Antibody Fv designs against a bacterial ribosome-associated protein

Target: MQTFHLDNHPHVELCDLLKLQGWCDSGAQAKNLIADGQVKVDGVIDTRKRAKIVAGQVVDFAGQQARVVA

Starting design: VH: QVQLQQPGAELVQPGTSVRLSCKASGYTFTSHPMHWVKQRPGQGLEWIGEIKPKDGKTNYNEKFKTKATLTVDKSSSTAYMQLSSLTSEDSAVYYCTRSDYFRGQHEYWGQGTLVTVSA VL: DIQMTQSPASLSASVGETVTITCRASGNIFKDLAWYQQKQGKSPQLLVYNLDDLEDGVPSRFSGSESGTQYSLKINSLQPEDFGSYYCQHNKNGLYTFGSGTKLELK

A model of the two together, with the target as the first chain:
Amino acid sequence: MQTFHLDNHPHVELCDLLKLQGWCDSGAQAKNLIADGQVKVDGVIDTRKRAKIVAGQVVDFAGQQARVVA
Amino acid sequence: QVQLQQPGAELVQPGTSVRLSCKASGYTFTSHPMHWVKQRPGQGLEWIGEIKPKDGKTNYNEKFKTKATLTVDKSSSTAYMQLSSLTSEDSAVYYCTRSDYFRGQHEYWGQGTLVTVSA
Amino acid sequence: DIQMTQSPASLSASVGETVTITCRASGNIFKDLAWYQQKQGKSPQLLVYNLDDLEDGVPSRFSGSESGTQYSLKINSLQPEDFGSYYCQHNKNGLYTFGSGTKLELK
């Protein structure tokens, strides 16, 4: 379980999280992966490319997990 | 509202150094990286580097590693860039610009400081 | 070292025309591309990020796209305020490269 730090920001967009976590090469690639149903938020597929992800949520992609924290 | 204030102009002598300032307001200064961009008259944009005000970490374009030094003063919400060993090639407009913390694009720009290096 | 070459370097057009500006990278930029507008005597302004997402307040007549290794900014139905210079930008691992620039002038 990896950790994503919001560093006092209220949220991160789902596509930016994938890029910043190193799970894809760019925000544009992340948007395609999300739209294709490859990403889960709190165990549920989320196809919203710019979903606002907040502290306490868990994001899953390709067998990798990250918990979002403050 | 986010504002980045820069002096309009600096006239300097060859071989000297100059320190350019960028005073930020309208947001928490430590929450976003600050970047510097060079534009020679009639030319394109060149990225110089960035500084993260929270911890002072810098990342430079290799072209500018020995020319530019980036610093911050958190107490005054001001970013600085020192340019050393000035030559005519350093005559340009220098912008400070704030990137989005997560996306990294340059969403807010200062008005720029025109540096003129003349004998 | 990745270079970003824009074409055309300059372009003359009339209000109401549709124009396309292109940006080509010398290496793999992984589709991580932004577009900036700079009006004469002003600071650059962000238009497009993440290839095709519009910054808040940017009119929908602007759109970003890609085809193969070429990246495009399209401006539908040019307005008087759209004239100026346009720059693409690549950002990877905290390193930034601007394109060579395209000057869009009123015909």

All structures and binding effects described here are computed predictions, not laboratory measurements. H: and L: mark the antibody's heavy and light chains, each numbered sequentially; unprefixed residues are the target's.

Candidate 1. The predicted verdict on H:R103H is improved binding. In CDR-H3, the arginine lies against D16, whereas histidine only grazes it, and L:N50 gains a hydrogen bond to D16. The shorter side chain may leave room for that bond. This becomes the working design.

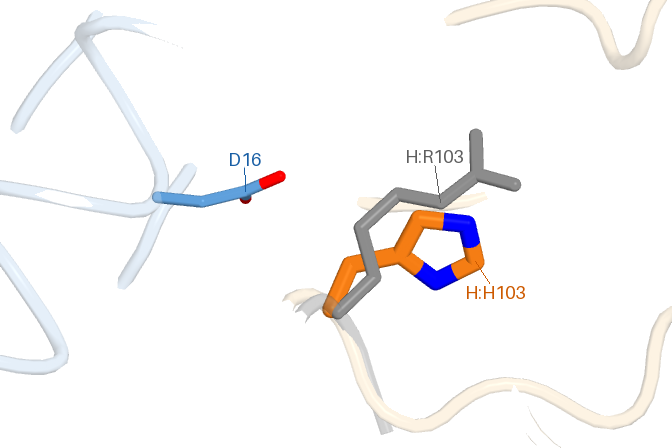
H:R103H beside target D16, with the old side chain gray, the new one orange and target residues blue. Dashes in these pictures mark polar contacts in a single prediction; the text follows the consensus of the predictions, so the two can differ.

Candidate 2. The predicted effect of L:F30G + L:L33I on binding is strongly negative, and no reliable pose emerges. In CDR-L1, L:F30 rests on D25 and hydrogen-bonds to S26 through the backbone, while L:L33 has no stable contact. Glycine may loosen the loop, but the edits are not separated. Both are dropped.

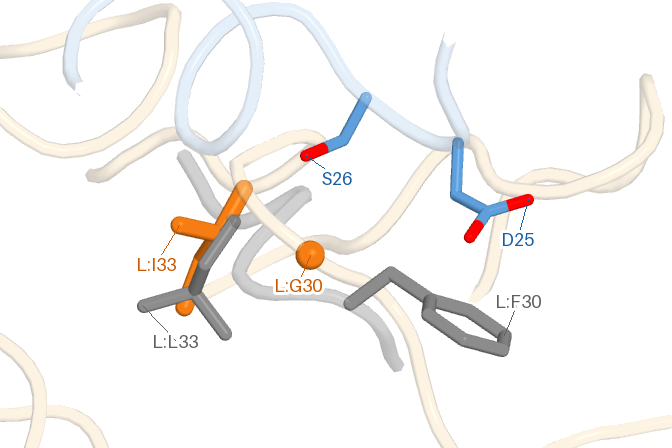
L:F30G + L:L33I near target D25 and S26, overlaid on the earlier pose.

Candidate 3. Against the working design, H:S31Y + L:Y49N + L:D52E is predicted to bind more weakly. The new tyrosine adds packing on H9 and P10, but framework position L:49 loses its hydrogen bond to R50 and L:52 its salt bridge to K31. The pose shifts, and CDR-L1 contacts with D25, S26 and A28 go. A new L:D56 salt bridge to R50 apparently cannot compensate, and the edits are discarded.

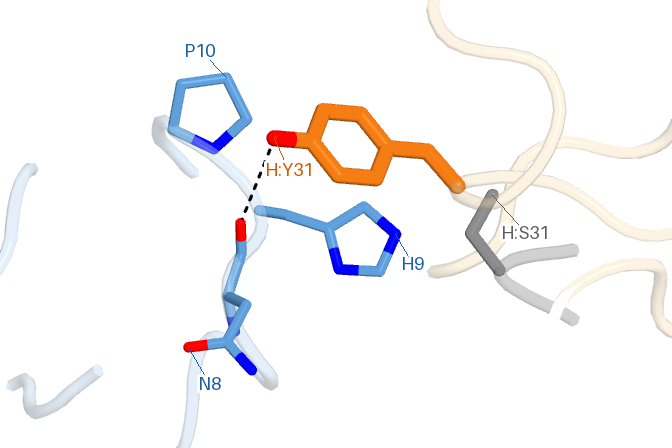
H:S31Y with target N8, H9 and P10.

Candidate 4. The modelled verdict on H:F102R + L:K31P is sharply reduced binding, with no dependable pose. H:F102 sits among F4, L6, H9, V12 and L20, a largely hydrophobic patch that probably suits a charge poorly. Proline replaces a lysine touching A28 and may also distort CDR-L1. Neither is kept.

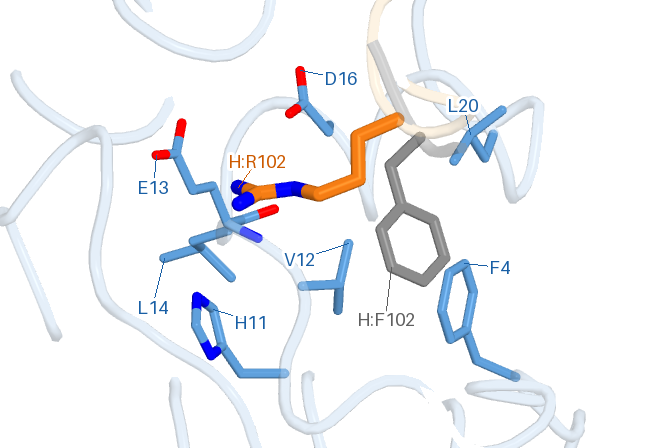
H:F102R near target F4, V12 and L20, overlaid on the earlier pose.

Candidate 5. The expected effect of H:H103P + H:H106I + L:I29V + L:K31L on binding is strongly negative; the complex cannot be placed with confidence. Of the old residues, only L:K31, on A28, makes an appreciable contact. Proline might bend CDR-H3 beside H:F102, though the contacts identify no cause. The working design stands.

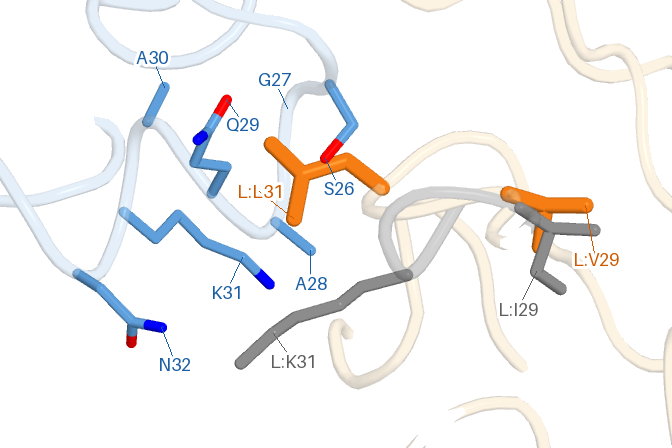
L:K31L + L:I29V near target S26 through N32, overlaid on the earlier pose.

Candidate 6. Compared with the working design, H:Y101L is predicted to bind far more weakly and has no trustworthy pose. The CDR-H3 tyrosine hydrogen-bonds to D7 and lies against D7 and H9. Leucine, shorter and without a hydroxyl, probably leaves D7 with no partner. The tyrosine stays.

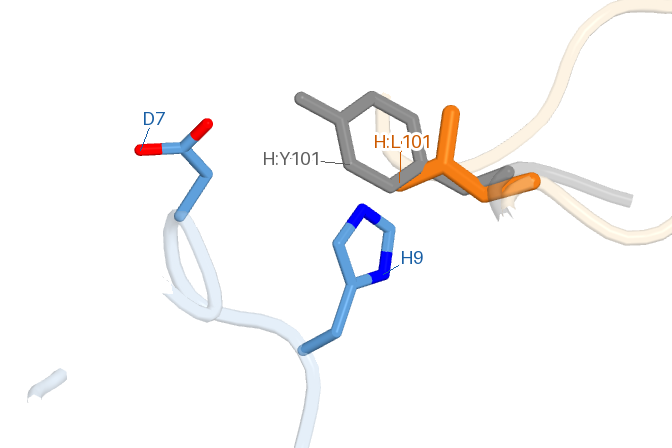
H:Y101L with target D7 and H9.

Candidate 7. The computed verdict on H:H103K + L:F30N + L:K31L + L:L33I is improved binding. Lysine forms salt bridges with E13 and D16, a natural match for these acids, although L:N50 lets go of D16 and G27. L:N30 keeps the backbone bond to S26 without the D25 packing, L:L31 only brushes S26, and L:I33 makes no stable contact. L:D32 gains hydrogen bonds to the backbone of G27 and A28. Credit cannot be divided, and all four edits enter the working design.

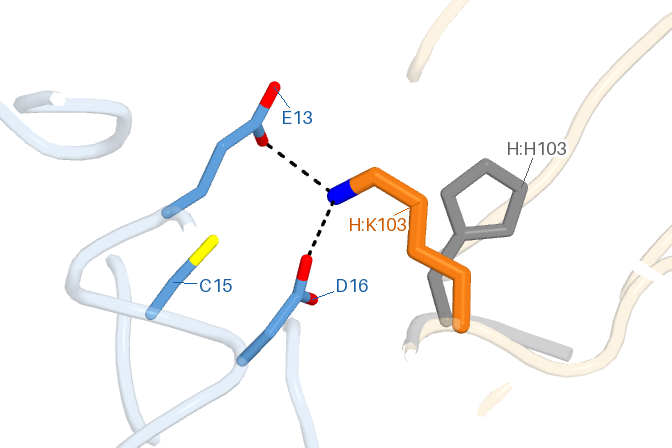
H:H103K with target E13, C15 and D16.

Candidate 8. The predicted effect of H:Y101L + L:D53S on binding is strongly negative. Leucine touches H9 but not D7, and H:S31 loses its backbone bond to H9. In CDR-L2, serine reduces a salt bridge with K31 to a hydrogen bond. Both ends of the interface seem to give up polar contacts, and the pair is set aside.

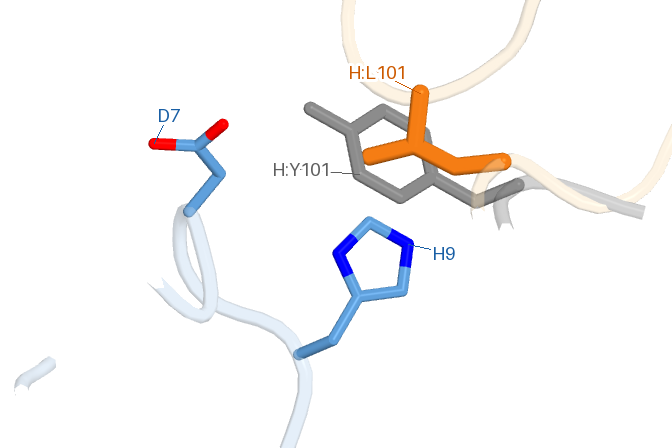
H:Y101L beside target D7 and H9.

Candidate 9. Relative to the working design, H:Y101L + L:N30I + L:N50V + L:N91F is expected to bind more weakly. L:I30 adds packing on A28 and Q29, and L:V50 on G27 and K31, while L:F91, like the asparagine, hardly reaches K19. Leucine again gives up D7, and H:F102 trades L6 for D16. The added packing apparently does not cover these losses, so nothing carries forward.

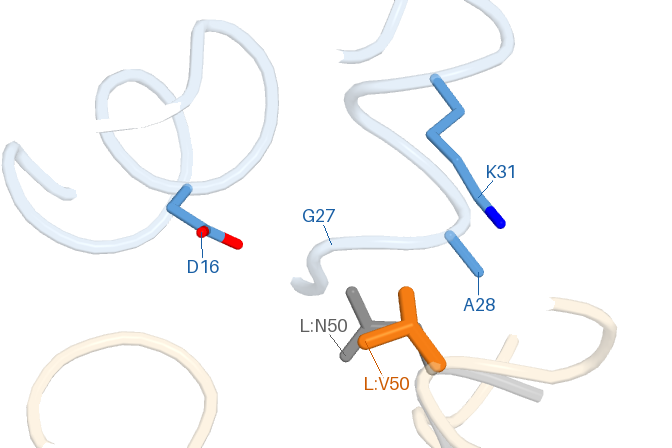
L:N50V with target D16, G27, A28 and K31.

Candidate 10. The modelled verdict on H:G104Q + H:E107D is improved binding. Neither CDR-H3 position had a stable contact, but glutamine's amide now hydrogen-bonds to K19, and L:D32 settles against that lysine too. H:K103 loses some packing on D16. H:D107 stays off the target, so glutamine is the likelier contributor, though it is not tested alone. Both join the working design.

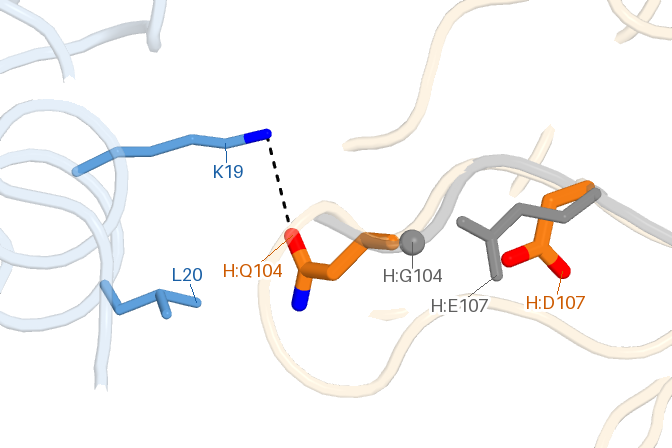
H:G104Q + H:E107D with target K19 and L20.

Candidate 11. The computed effect of H:F102R + L:N50S + L:D53Y on binding is strongly negative, with no credible pose. Arginine again replaces the ring in the hydrophobic patch, tyrosine removes an acid paired with K31, and serine replaces another neighbor of K31. Either of the first two could plausibly do the damage. None is retained.

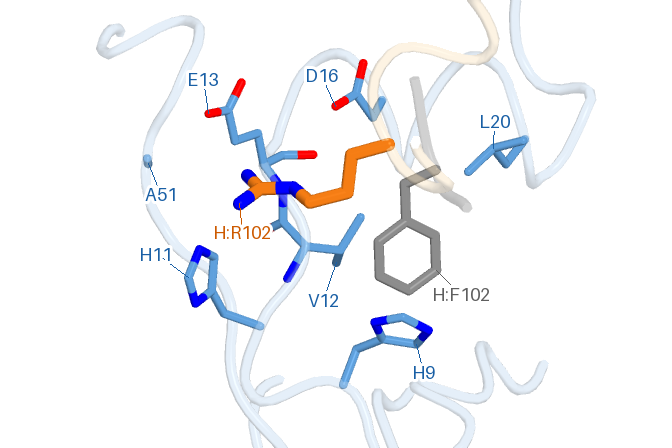
H:F102R near target H9, V12 and L20, overlaid on the earlier pose.

Candidate 12. Against the working design, H:H32E is predicted to bind more weakly. The CDR-H1 histidine only skims H9, whereas glutamate hydrogen-bonds to it. L:N30 also gains contact with Q29, and L:N91 a hydrogen bond to K19. These gains do not explain the decline. The edit is not adopted here.

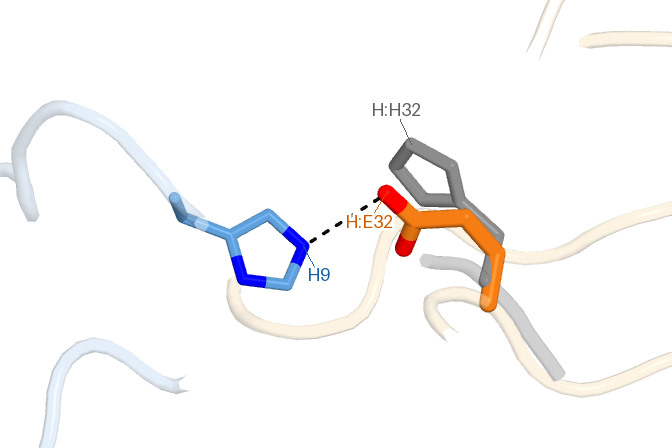
H:H32E with target H9.

Candidate 13. The predicted verdict on L:D53S is reduced binding. Serine hydrogen-bonds to K31 and touches R50, but the aspartate's salt bridge to K31 is gone, as is that between H:K103 and D16. This basic part of the target seems to prefer a negative charge, and the aspartate stays.

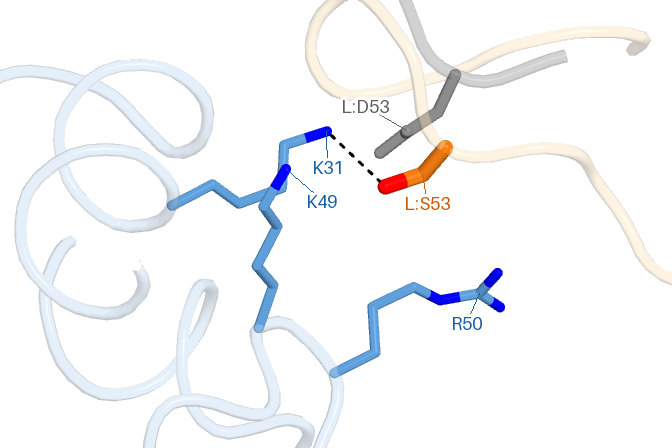
L:D53S with target K31, K49 and R50.

Candidate 14. The expected effect of H:S31R + H:F102Y on binding is strongly negative. Arginine exchanges the backbone bond to H9 for a salt bridge with D7. The new tyrosine hydrogen-bonds to the L6 backbone but no longer packs on L6 or L20, while H:Y101 leaves D7 and H9 for L20. Either edit could be displacing CDR-H3, and both are dropped.

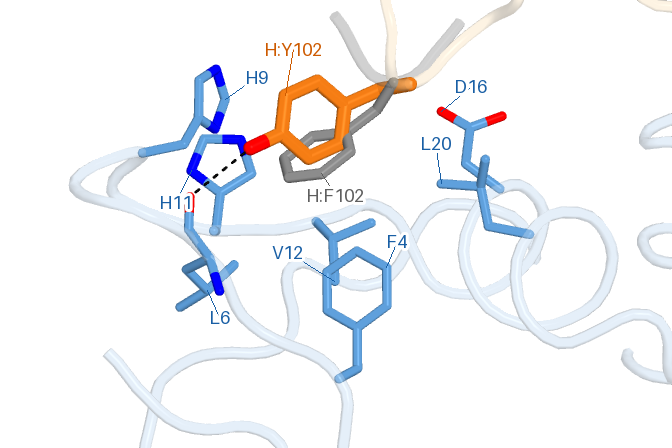
H:F102Y with target F4, L6, H9, V12 and L20.

Candidate 15. Compared with the working design, H:F102A is predicted to bind far more weakly. Alanine loses the entire hydrophobic patch, contacting D16 and K19 instead. H:Y101 moves from D7 to L20, and H:S31 releases H9. The phenyl ring appears both to fill the patch and to position its loop, and it is retained.

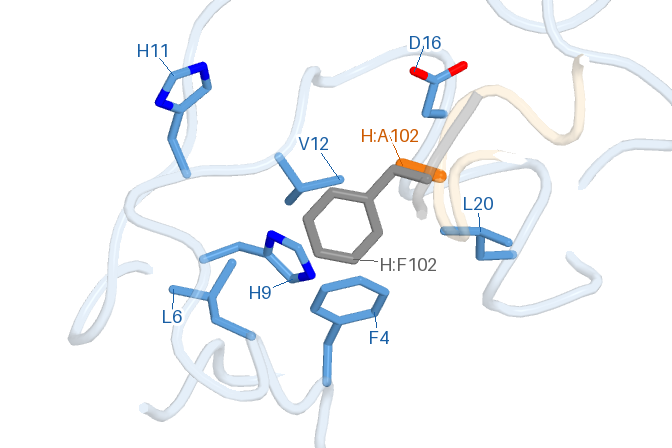
H:F102A with target F4, L6, V12, D16 and L20.

Candidate 16. The modelled verdict on H:H32E + H:Y101M + L:N50T is improved binding. H:E32 hydrogen-bonds to H9 and packs against it. Methionine keeps H9 but gives up D7, which now forms a salt bridge with H:K54. Threonine preserves the backbone bond to K31, packs on G27 and K31, and hydrogen-bonds to R50. L:Y49 gains packing on R50 and L:N91 a bond to K19, while the H:S31 bond to H9 and the H:K103 bridge to D16 lapse. Since H:H32E alone is unfavorable, context matters; a new partner for D7 may be what makes the tyrosine dispensable. All three enter the working design.

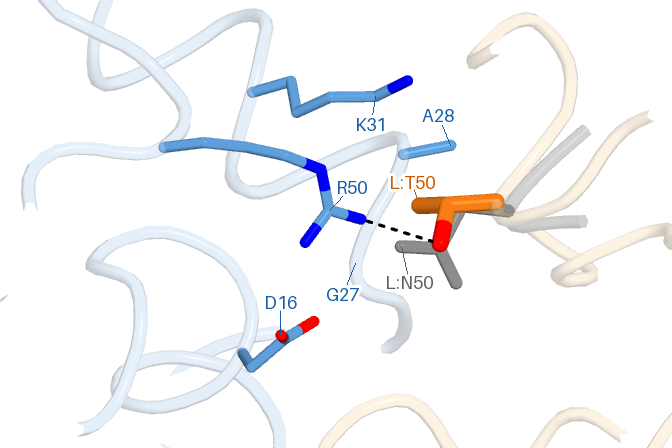
L:N50T with target D16, G27, A28, K31 and R50.

Candidate 17. The computed effect of H:E32T + L:Y49E on binding is strongly negative. Threonine loses H9, and glutamate, despite its complementary charge, scarcely reaches R50 where tyrosine lay against it. Hydrogen bonds from H:Q104 and L:N91 to K19, and from L:T50 to R50, also disappear. H:K103 regains D16, apparently too little to compensate. Neither edit is kept.

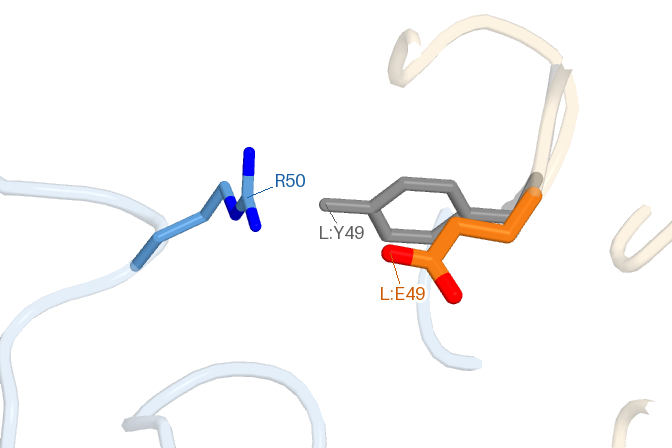
L:Y49E with target R50.

Candidate 18. Against the working design, H:F102L is expected to bind more weakly. Leucine holds H9, V12 and L20 but misses F4 and L6, although H:K103 recovers D16 and H:Q104 touches L20. Hydrophobicity alone seems insufficient without the ring's reach, so phenylalanine stays.

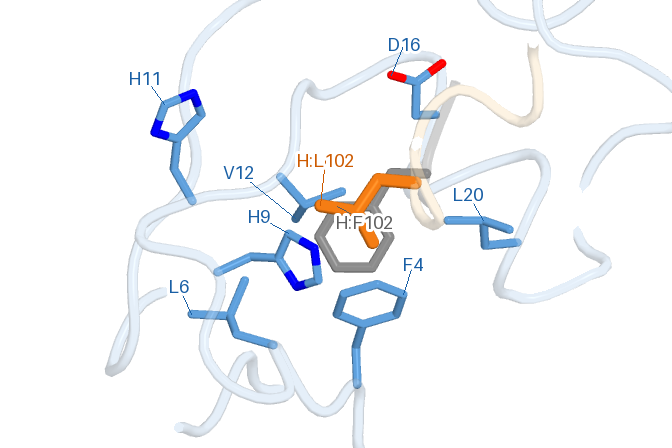
H:F102L with target F4, L6, H9, V12 and L20.

The best design overall is candidate 16, with a confidently modelled interface and far better predicted binding than the start: VH: QVQLQQPGAELVQPGTSVRLSCKASGYTFTSEPMHWVKQRPGQGLEWIGEIKPKDGKTNYNEKFKTKATLTVDKSSSTAYMQLSSLTSEDSAVYYCTRSDMFKQQHDYWGQGTLVTVSA VL: DIQMTQSPASLSASVGETVTITCRASGNINLDIAWYQQKQGKSPQLLVYTLDDLEDGVPSRFSGSESGTQYSLKINSLQPEDFGSYYCQHNKNGLYTFGSGTKLELK

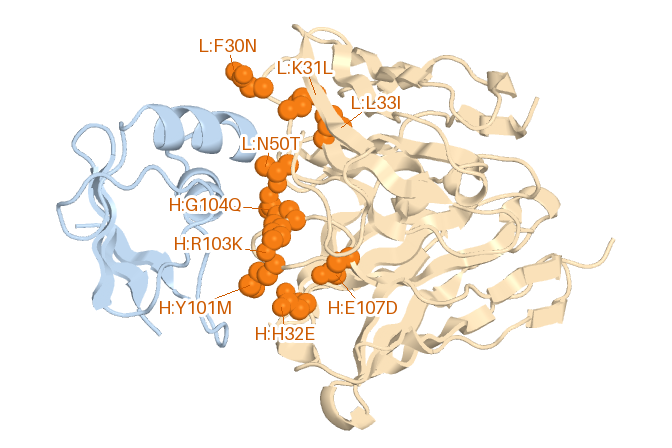
The final complex, with the target pale blue, the binder pale orange and side chains that differ from the start as orange spheres.

The predictions favor phenylalanine at H:102, spanning F4, L6, H9, V12 and L20. Alanine and leucine fare worse there, as do combinations containing arginine or tyrosine. Nearby, D7 and H9 appear to need partners, supplied either by H:Y101 or by H:M101 and H:E32 with H:K54. Lysine at H:103 suits the acidic E13, though it sits close to the like-charged R50.

The target's basic residues favor acids and hydrogen-bond acceptors. K19 takes H:Q104, L:N91 and L:D32, which also holds the G27 and A28 backbone. K31 takes the aspartates L:D52 and L:D53, the latter also bridging to R50. Around them, L:T50 supplies a small polar side chain, L:Y49 a ring against R50, and L:L51 hydrophobic packing on A28.

The predictions argue against leucine at H:101 and against removing the charge at L:53. With less certainty, because these edits come only in combinations, they also disfavor replacing L:Y49, glycine at L:30, and proline at H:103 or L:31. An added contact does not by itself ensure better predicted binding.